The binder covers a surface of the bacterial small ribosomal subunit protein bS16 that runs from its strands, across neighbouring loops, to a helix. Nonpolar side chains lie here among arginines and lysines.

The target sequence is: MAVTLRLARHGQKKRPFYRIVAADKSCRRDGRFLEIVGTYNPMVDPADVTLKEDRVKHWIDRGATTSELVRSLIRKKIPGYLESIEEKRRSKIQLLRKKRKERAASR

The starting binder, a 71-residue miniprotein, is: GPPPPGAGEEDEDAEQQAQDEYDFVFFALQYRLEKRLGKKQGEELAQQIMQSLSEEQMTKLIALMLEDIPQ

Here is the predicted structure of the unmutated complex.
Amino acid sequence: MAVTLRLARHGQKKRPFYRIVAADKSCRRDGRFLEIVGTYNPMVDPADVTLKEDRVKHWIDRGATTSELVRSLIRKKIPGYLESIEEKRRSKIQLLRKKRKERAASR
Amino acid sequence: GPPPPGAGEEDEDAEQQAQDEYDFVFFALQYRLEKRLGKKQGEELAQQIMQSLSEEQMTKLIALMLEDIPQ
């Protein structure tokens, strides 16, 4: 299951607001989501963004992707976290590529 | 017929990014214009402005909005 963190429209037509959600990429954009991990409130100045840090980390640690907008919000609200995760993923991929080459060479 | 492997996934990611960007800007703009002009006129102007924005202008607006959001 491929999970993404994205904005999701919610609320009444006269007072819409956005949530930041974890959702299955295979679902339609306005379909059901797995979990609410934050909010975006444009009705204050400056606009307010909240993130449930532990839930965002849970999904990102499990390989969830993000839209670039949501990525920017995470960098803002949880400074340093994505950078460390991207470094860990890069190192893990390099290790797995090395193991594949070793297995292919031993055939 | 069926879409090529991988191409549909990349198009969906680009569409999601564009939709997220549009929604992020539009609701902030709509709210502020409706406050000044009333609901109907504010929404109509917000839609007109969004239709006229270039991709470069959108990127600059998003960067400014993100800069203003507190940590």

All structures and binding outcomes described here are computed, and none has been measured. The binder meets the target through its first helix, its third helix and the tail that follows, with a further contact from its second helix. Each design makes substitutions in the running best, initially the starting binder, and replaces it only if predicted to bind better.

The first design makes Y31V in the first helix, where the binder's Tyr31 rests against the target's Met43 and hydrogen-bonds to its backbone. According to the calculation, Y31V appears to compromise binding. The variant has no reliably placed complex to inspect, but valine lacks both the reach and the hydroxyl of tyrosine, which plausibly matter at this target loop.

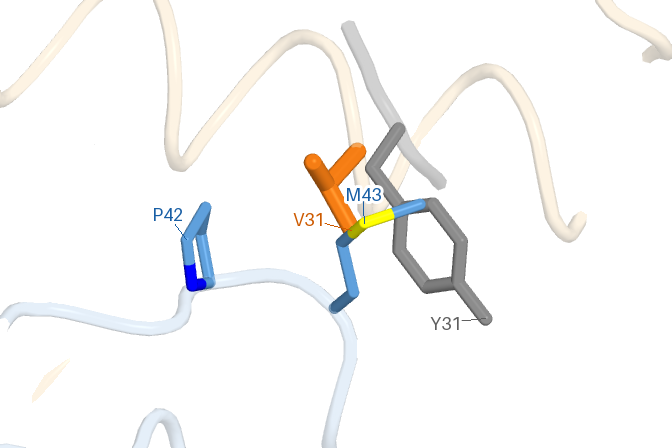
Y31V, laid onto the earlier design's pose, is shown beside the target's Pro42 and Met43, with the old side chain gray, the new one orange and target residues blue. Throughout, dashed lines are the polar contacts of just the one model drawn; the text follows the consensus of the predictions, so the two can differ.

Q17Y replaces a first-helix glutamine that lies against the target's Ser67 and Glu68 and hydrogen-bonds to the backbone of Glu68 and Leu69. Relative to the running best, predicted binding deteriorates sharply. The model cannot settle on a binding mode; a rigid ring may be unable to reproduce the bonds that the flexible amide makes here.

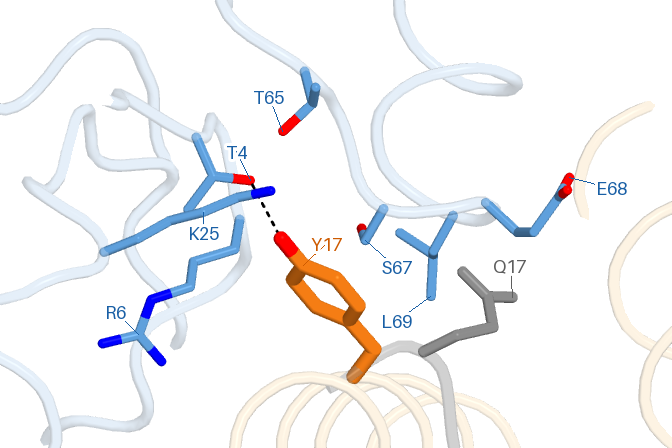
Q17Y is shown with the target's Arg6, Ser67, Glu68 and Leu69.

The next design combines F27S, E67L and I69V. The binder's Phe27 lies against the target's Arg9, Pro16 and Tyr18, and its Ile69 against Ala47 and Val49, while both Glu67 and Ile69 bond through their backbones to the target's Lys76. For this variant, computed binding probably deteriorates. Its placement is uncertain, and although two substitutions remove nonpolar surface, none can be blamed individually.

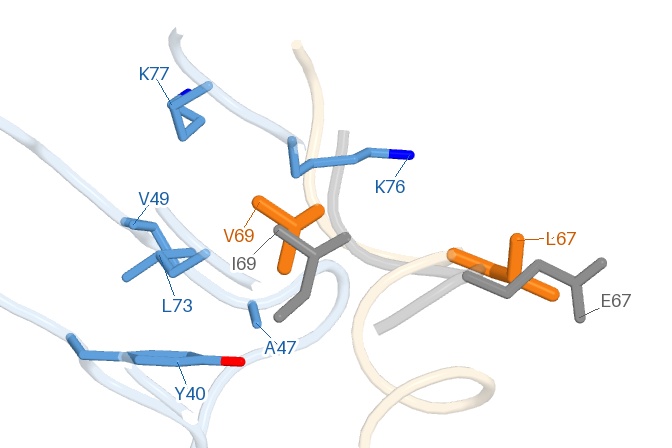
I69V and E67L are shown with the target's Ala47, Val49 and Lys76.

A18R, F24L and L66V are then made together. The binder's Ala18 has no persistent contact; Phe24 meets the target's Tyr40 and Leu69, with a backbone bond to Tyr40; and Leu66 meets Ser72 and Leu73, with a backbone bond to Lys76. Carrying these substitutions, the binder is predicted to bind far better, and it becomes the running best. Leu24 now nestles among the target's Leu7, Tyr18, Tyr40, Pro42 and Leu69, with a backbone bond to Tyr18. Val66 lies against Ser72, Leu73 and Lys76, and Arg18 remains unengaged. Elsewhere, the binder's Glu21 gains a hydrogen bond to the target's Ser67, while its Asp20 loses hold of Leu7. Smaller nonpolar side chains may let the helices seat more snugly, though the three contributions cannot be separated.

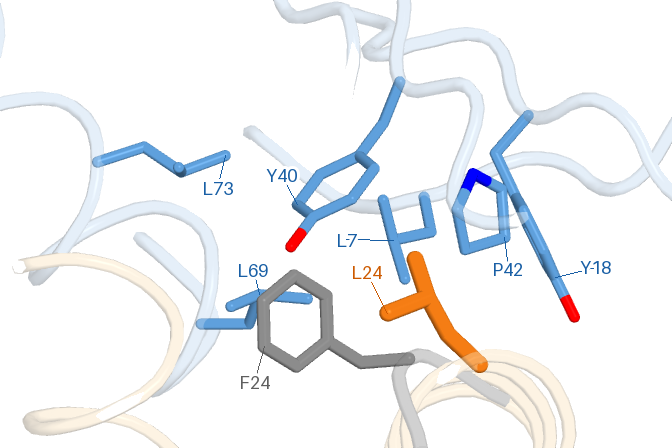
F24L is shown among the target's Leu7, Tyr18, Tyr40, Pro42 and Leu69.

A28W changes a first-helix alanine that only grazes the target's Pro42. Should it be adopted, the target is predicted to be held more weakly. Tryptophan makes little more contact with Pro42. Although the binder's Lys35 gains a salt bridge to the target's Asp45, Leu24 and Val66 lose their respective contacts with the target's Leu69 and Leu73, suggesting that the added bulk shifts the helices.

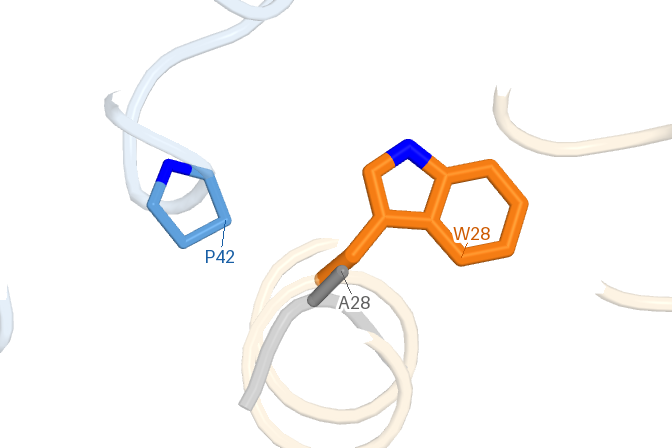
A28W is shown beside the target's Pro42.

V66E alters the third-helix valine that lies against the target's Ser72, Leu73 and Lys76. The model expects binding to fall steeply. Glutamate hydrogen-bonds to Ser72 and forms a salt bridge with Arg75, but leaves Leu73. The binder also loses the contact of Leu24 with the target's Leu69, the salt bridge from Arg32 to Asp45, and the backbone bond from Glu67 to Lys76. New polar bonds apparently cannot repay the disturbance of a nonpolar patch.

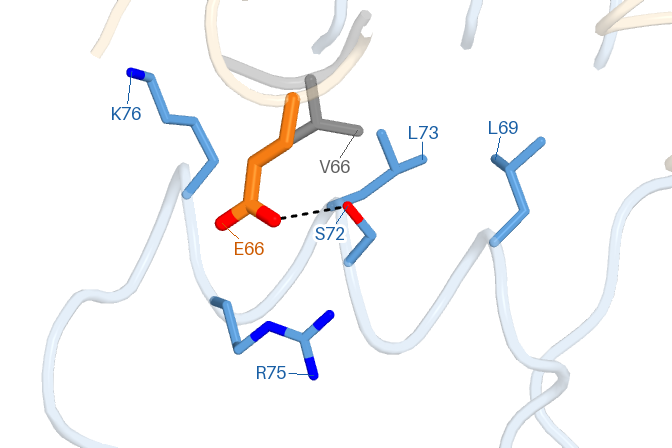
V66E is shown with the target's Ser72, Leu73, Arg75 and Lys76.

L24F, I62P and V66L restore two starting residues and change a third-helix isoleucine. The binder's Leu24 occupies the pocket around the target's Tyr18 and Tyr40, Ile62 touches Glu68 and Leu69, and Val66 covers Leu73. In the prediction, the combination appears to compromise binding severely. No dependable complex emerges. Proline probably disrupts the helix, so this design says little about either reversion.

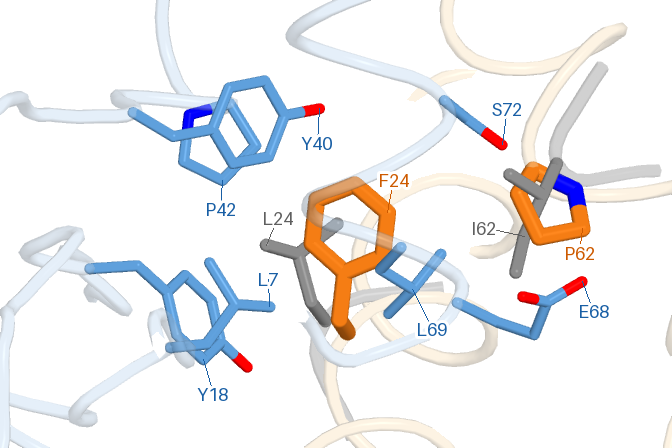
L24F and I62P are shown with the target's Tyr18, Tyr40, Glu68 and Leu69.

Another design makes D13S, L24I and I69Y. The binder's Asp13 brushes the target's Lys25, Leu24 fills its pocket, and Ile69 now lies against Tyr40 and Val49 while bonding to Lys76. Against the running best, modelled binding deteriorates greatly, and the binder's position is unresolved. Altered branching at position 24 or extra bulk at 69 could spoil the fit, but neither is tested alone.

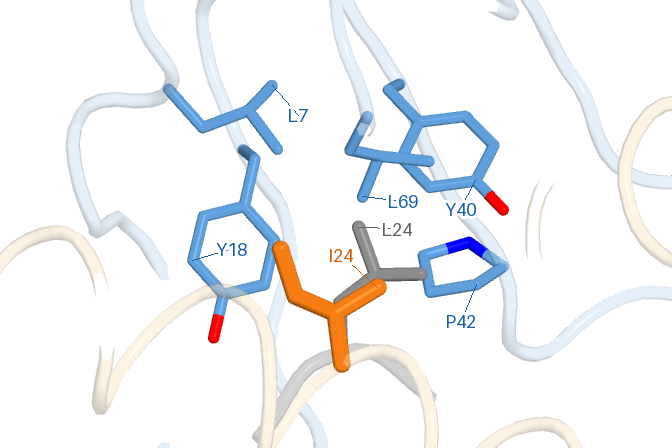
L24I is shown among the target's Leu7, Tyr18, Tyr40, Pro42 and Leu69.

E67V changes a third-helix residue whose contact is a backbone hydrogen bond to the target's Lys76. For this variant, predicted binding probably deteriorates. That bond survives, but the one from the binder's Ile69 to Lys76 disappears. Valine favours helices less than glutamate does and may displace the tail; losing negative charge near a lysine could also contribute.

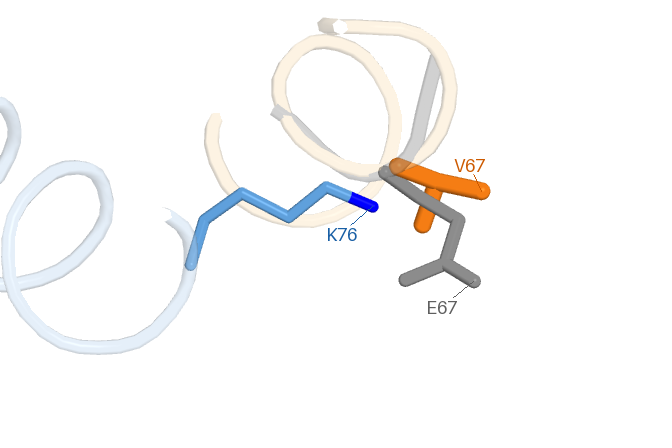
E67V is shown beside the target's Lys76.

E12Y, E21Q and Y31E all fall in the first helix. The binder's Glu12 skims the target's Arg29, and Tyr31 lies against Met43 and Val44. Glu21 hydrogen-bonds to the target's Ser67 and the backbone of Leu69, close to the like-charged Glu68. Carrying these changes, the binder is expected to bind far worse than the running best. With no trustworthy structure, the cause is open, though removing Tyr31 echoes the result for Y31V.

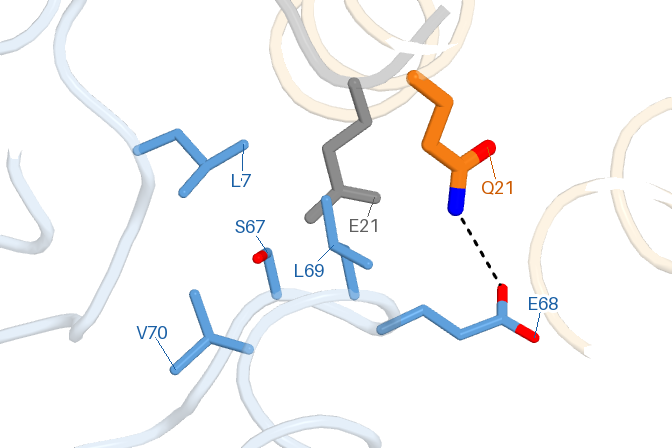
E21Q is shown with the target's Ser67, Glu68 and Leu69.

E12K, E21K and A28E revisit the binder's Glu12, near the target's Arg29; Glu21, bonded to Ser67 and Leu69; and Ala28, at the edge of Pro42. Should they be adopted, the model has the target held much more weakly. The complex is poorly defined. Lysine at 21 might attract the target's Glu68, but it cannot accept hydrogen bonds as glutamate does, and either accompanying change could be responsible.

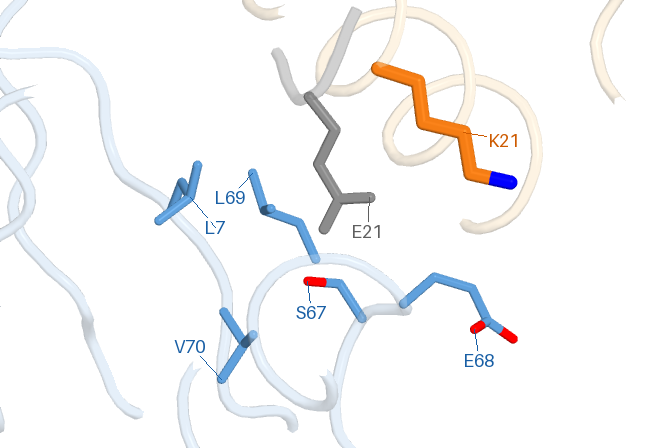
E21K is shown with the target's Ser67, Glu68 and Leu69.

I69Q replaces the tail isoleucine that lies against the target's Tyr40 and Val49 and bonds through its backbone to Lys76. The model expects binding to fall. Glutamine keeps the Val49 and Lys76 contacts and adds hydrogen bonds to Lys77 and the backbone of Ala47. However, it leaves Tyr40, and the binder's Pro70 leaves the target's Pro46. Nonpolar fit seems to count for more here than added hydrogen bonds.

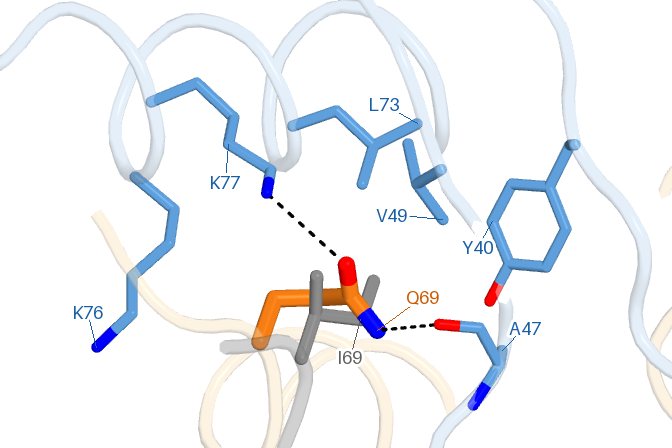
I69Q is shown with the target's Tyr40, Ala47, Val49, Lys76 and Lys77.

T59S changes a third-helix threonine that touches and hydrogen-bonds to the target's Glu68. By the calculation, T59S appears to boost binding, and it is carried into the running best. Serine keeps the hydrogen bond without the close packing. Salt bridges appear from the binder's Arg18 to the target's Glu68 and from its Asp13 to Arg28. Removing the methyl group may give Glu68 room to engage both serine and arginine.

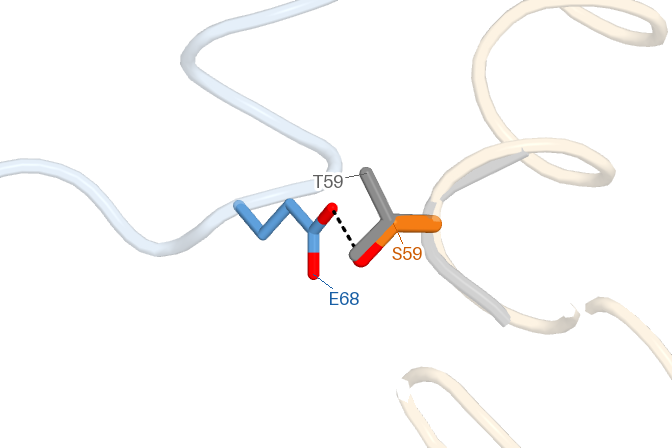
T59S is shown beside the target's Glu68.

The following design combines R32W, V66P and I69Q. The binder's Arg32 bonds to the backbone of the target's Pro42 and Val44 and pairs with Asp45, while Val66 covers Leu73 and Ile69 meets Tyr40 and Val49. Relative to the running best, computed binding deteriorates markedly, with no credible placement. I69Q was already unfavourable alone; in addition, tryptophan cannot form the salt bridge and proline may distort the third helix.

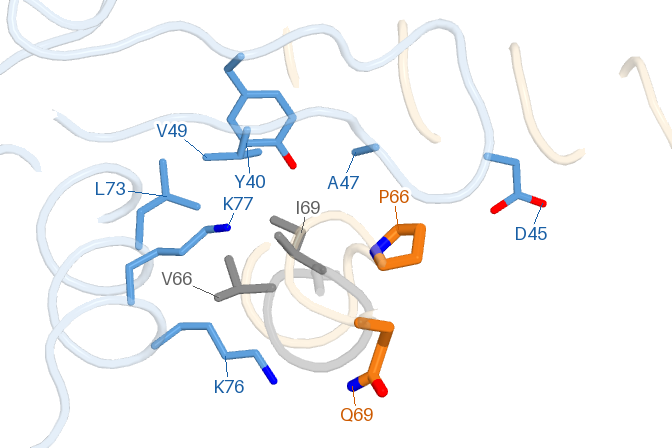
I69Q and V66P, laid onto the earlier design's pose, are shown with the target's Tyr40, Val49, Leu73 and Lys76.

P70M replaces a tail proline that touches the target's Pro46 and bonds through its backbone to Lys77. For this variant, modelled binding probably deteriorates. Methionine finds no lasting partner, the binder's Glu67 and Ile69 lose their bonds to the target's Lys76, and its Asp68 approaches the like-charged Asp45. The proline ring likely holds the tail in a shape that presents its backbone to the target.

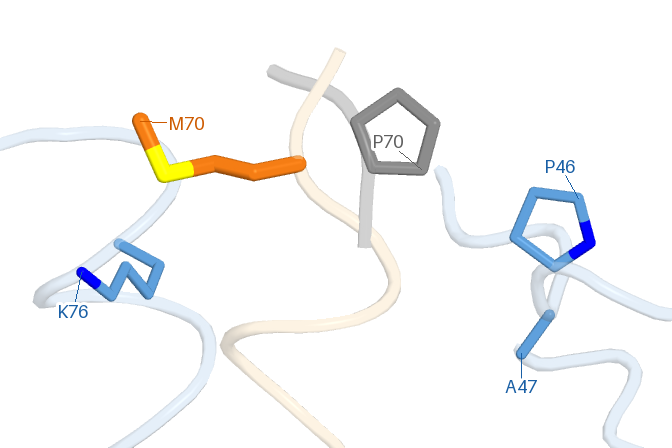
P70M is shown with the target's Pro46, Ala47 and Lys76.

D13S is next made alone, at an aspartate that now forms a salt bridge with the target's Arg28. Carrying it, the binder is predicted to bind much like the running best, which is retained. Serine loses the bridge and only brushes the target's Lys25. This peripheral pairing seems dispensable, which suggests that L24I or I69Y drove the earlier result involving D13S.

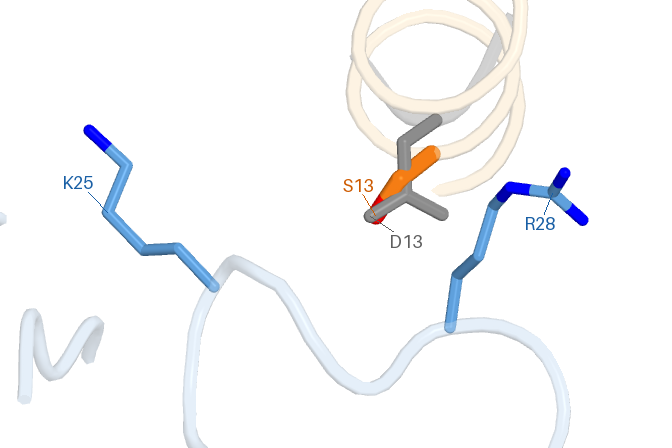
D13S is shown with the target's Lys25 and Arg28.

Q17W, D23V and A63Y form another design. The binder's Gln17 now rests on the target's Arg6, while Asp23 makes glancing contact with Arg9 and Tyr18, and Ala63 with Ser72. Should these be adopted, the target is expected to be held more weakly. Trp17 spreads across the target's Thr4, Arg6 and Lys25, but Val23 and Tyr63 remain marginal. The binder's Phe27 trades the target's Arg9 for Met43, and its Gln71 loses a bond to the backbone of Lys76. These shifts do not identify a single cause.

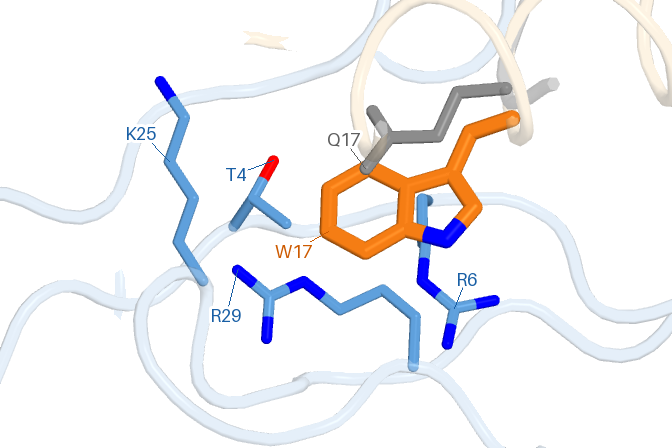
Q17W is shown with the target's Thr4, Arg6, Lys25 and Arg29.

I69W returns to the isoleucine that meets the target's Tyr40 and Val49 and bonds to Lys76. The model expects binding to fall substantially. Tryptophan touches Ala47, Val49 and Leu73 and keeps the backbone bond, but leaves Tyr40, and the binder's Glu67 loses its bond to Lys76. A new salt bridge from the binder's Asp23 to the target's Arg9 does not compensate. Together with I69Q, this suggests that the site selects for shape as well as nonpolar character.

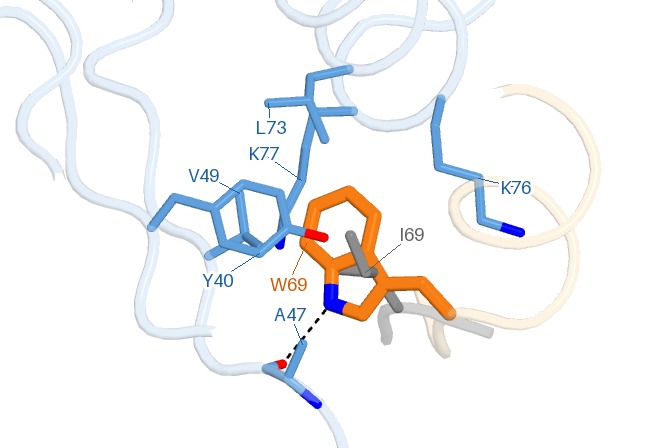
I69W is shown with the target's Tyr40, Ala47, Val49, Leu73 and Lys76.

E21L, Y31D and I62P are also made together. The binder's Glu21 hydrogen-bonds to the target's Ser67 and the backbone of Glu68 and Leu69, Tyr31 lies against Met43 and Val44, and Ile62 against Glu68 and Leu69. In the prediction, the combination appears to compromise binding heavily. No convincing complex is found, and lost hydrogen bonds, a lost ring and a proline within a helix are all plausible causes.

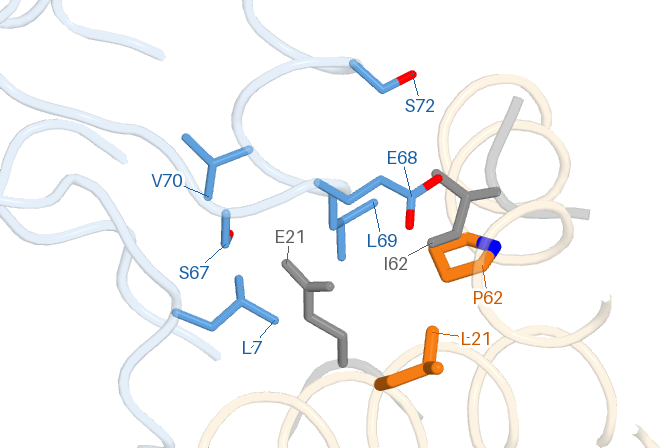
E21L and I62P, laid onto the earlier design's pose, are shown with the target's Ser67, Glu68, Leu69 and Ser72.

The best design overall carries A18R, F24L, T59S and L66V. It is predicted to bind far better than the starting binder, with a confidently modelled interface.

Its sequence is: GPPPPGAGEEDEDAEQQRQDEYDLVFFALQYRLEKRLGKKQGEELAQQIMQSLSEEQMSKLIALMVEDIPQ

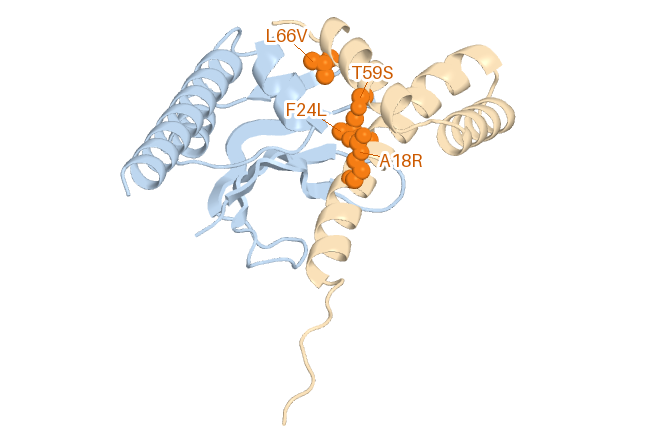
The whole final complex is shown with the target pale blue, the binder pale orange and the side chains that differ from the start as orange spheres.

The predictions favour a binder that covers this target's nonpolar patches with moderately sized side chains: leucine at position 24 among the target's Leu7, Tyr18, Tyr40, Pro42 and Leu69, valine at 66 against Leu73, and isoleucine at 69 against Tyr40 and Val49. They also favour tyrosine at 31 against the target's Met43 and Val44, and proline at 70 in a tail whose backbone bonds to Lys76 and Lys77. Around the target's Ser67 and Glu68, the preferred arrangement is a small hydroxyl at binder position 59, supported by Arg18 and Glu21. The binder's Phe27, Arg32 and Ile62 also carry the modelled interface, although they, like positions 18, 21 and 24, were never varied alone. Position 13 tolerates the loss of its charge.

The predictions disfavour large rings at binder positions 17, 28 and 69, glutamate at 66, glutamine at 69, valine at 67 and, less certainly, proline within the third helix. On this surface, added hydrogen bonds and salt bridges do not appear to make up for disturbed nonpolar packing or a displaced tail.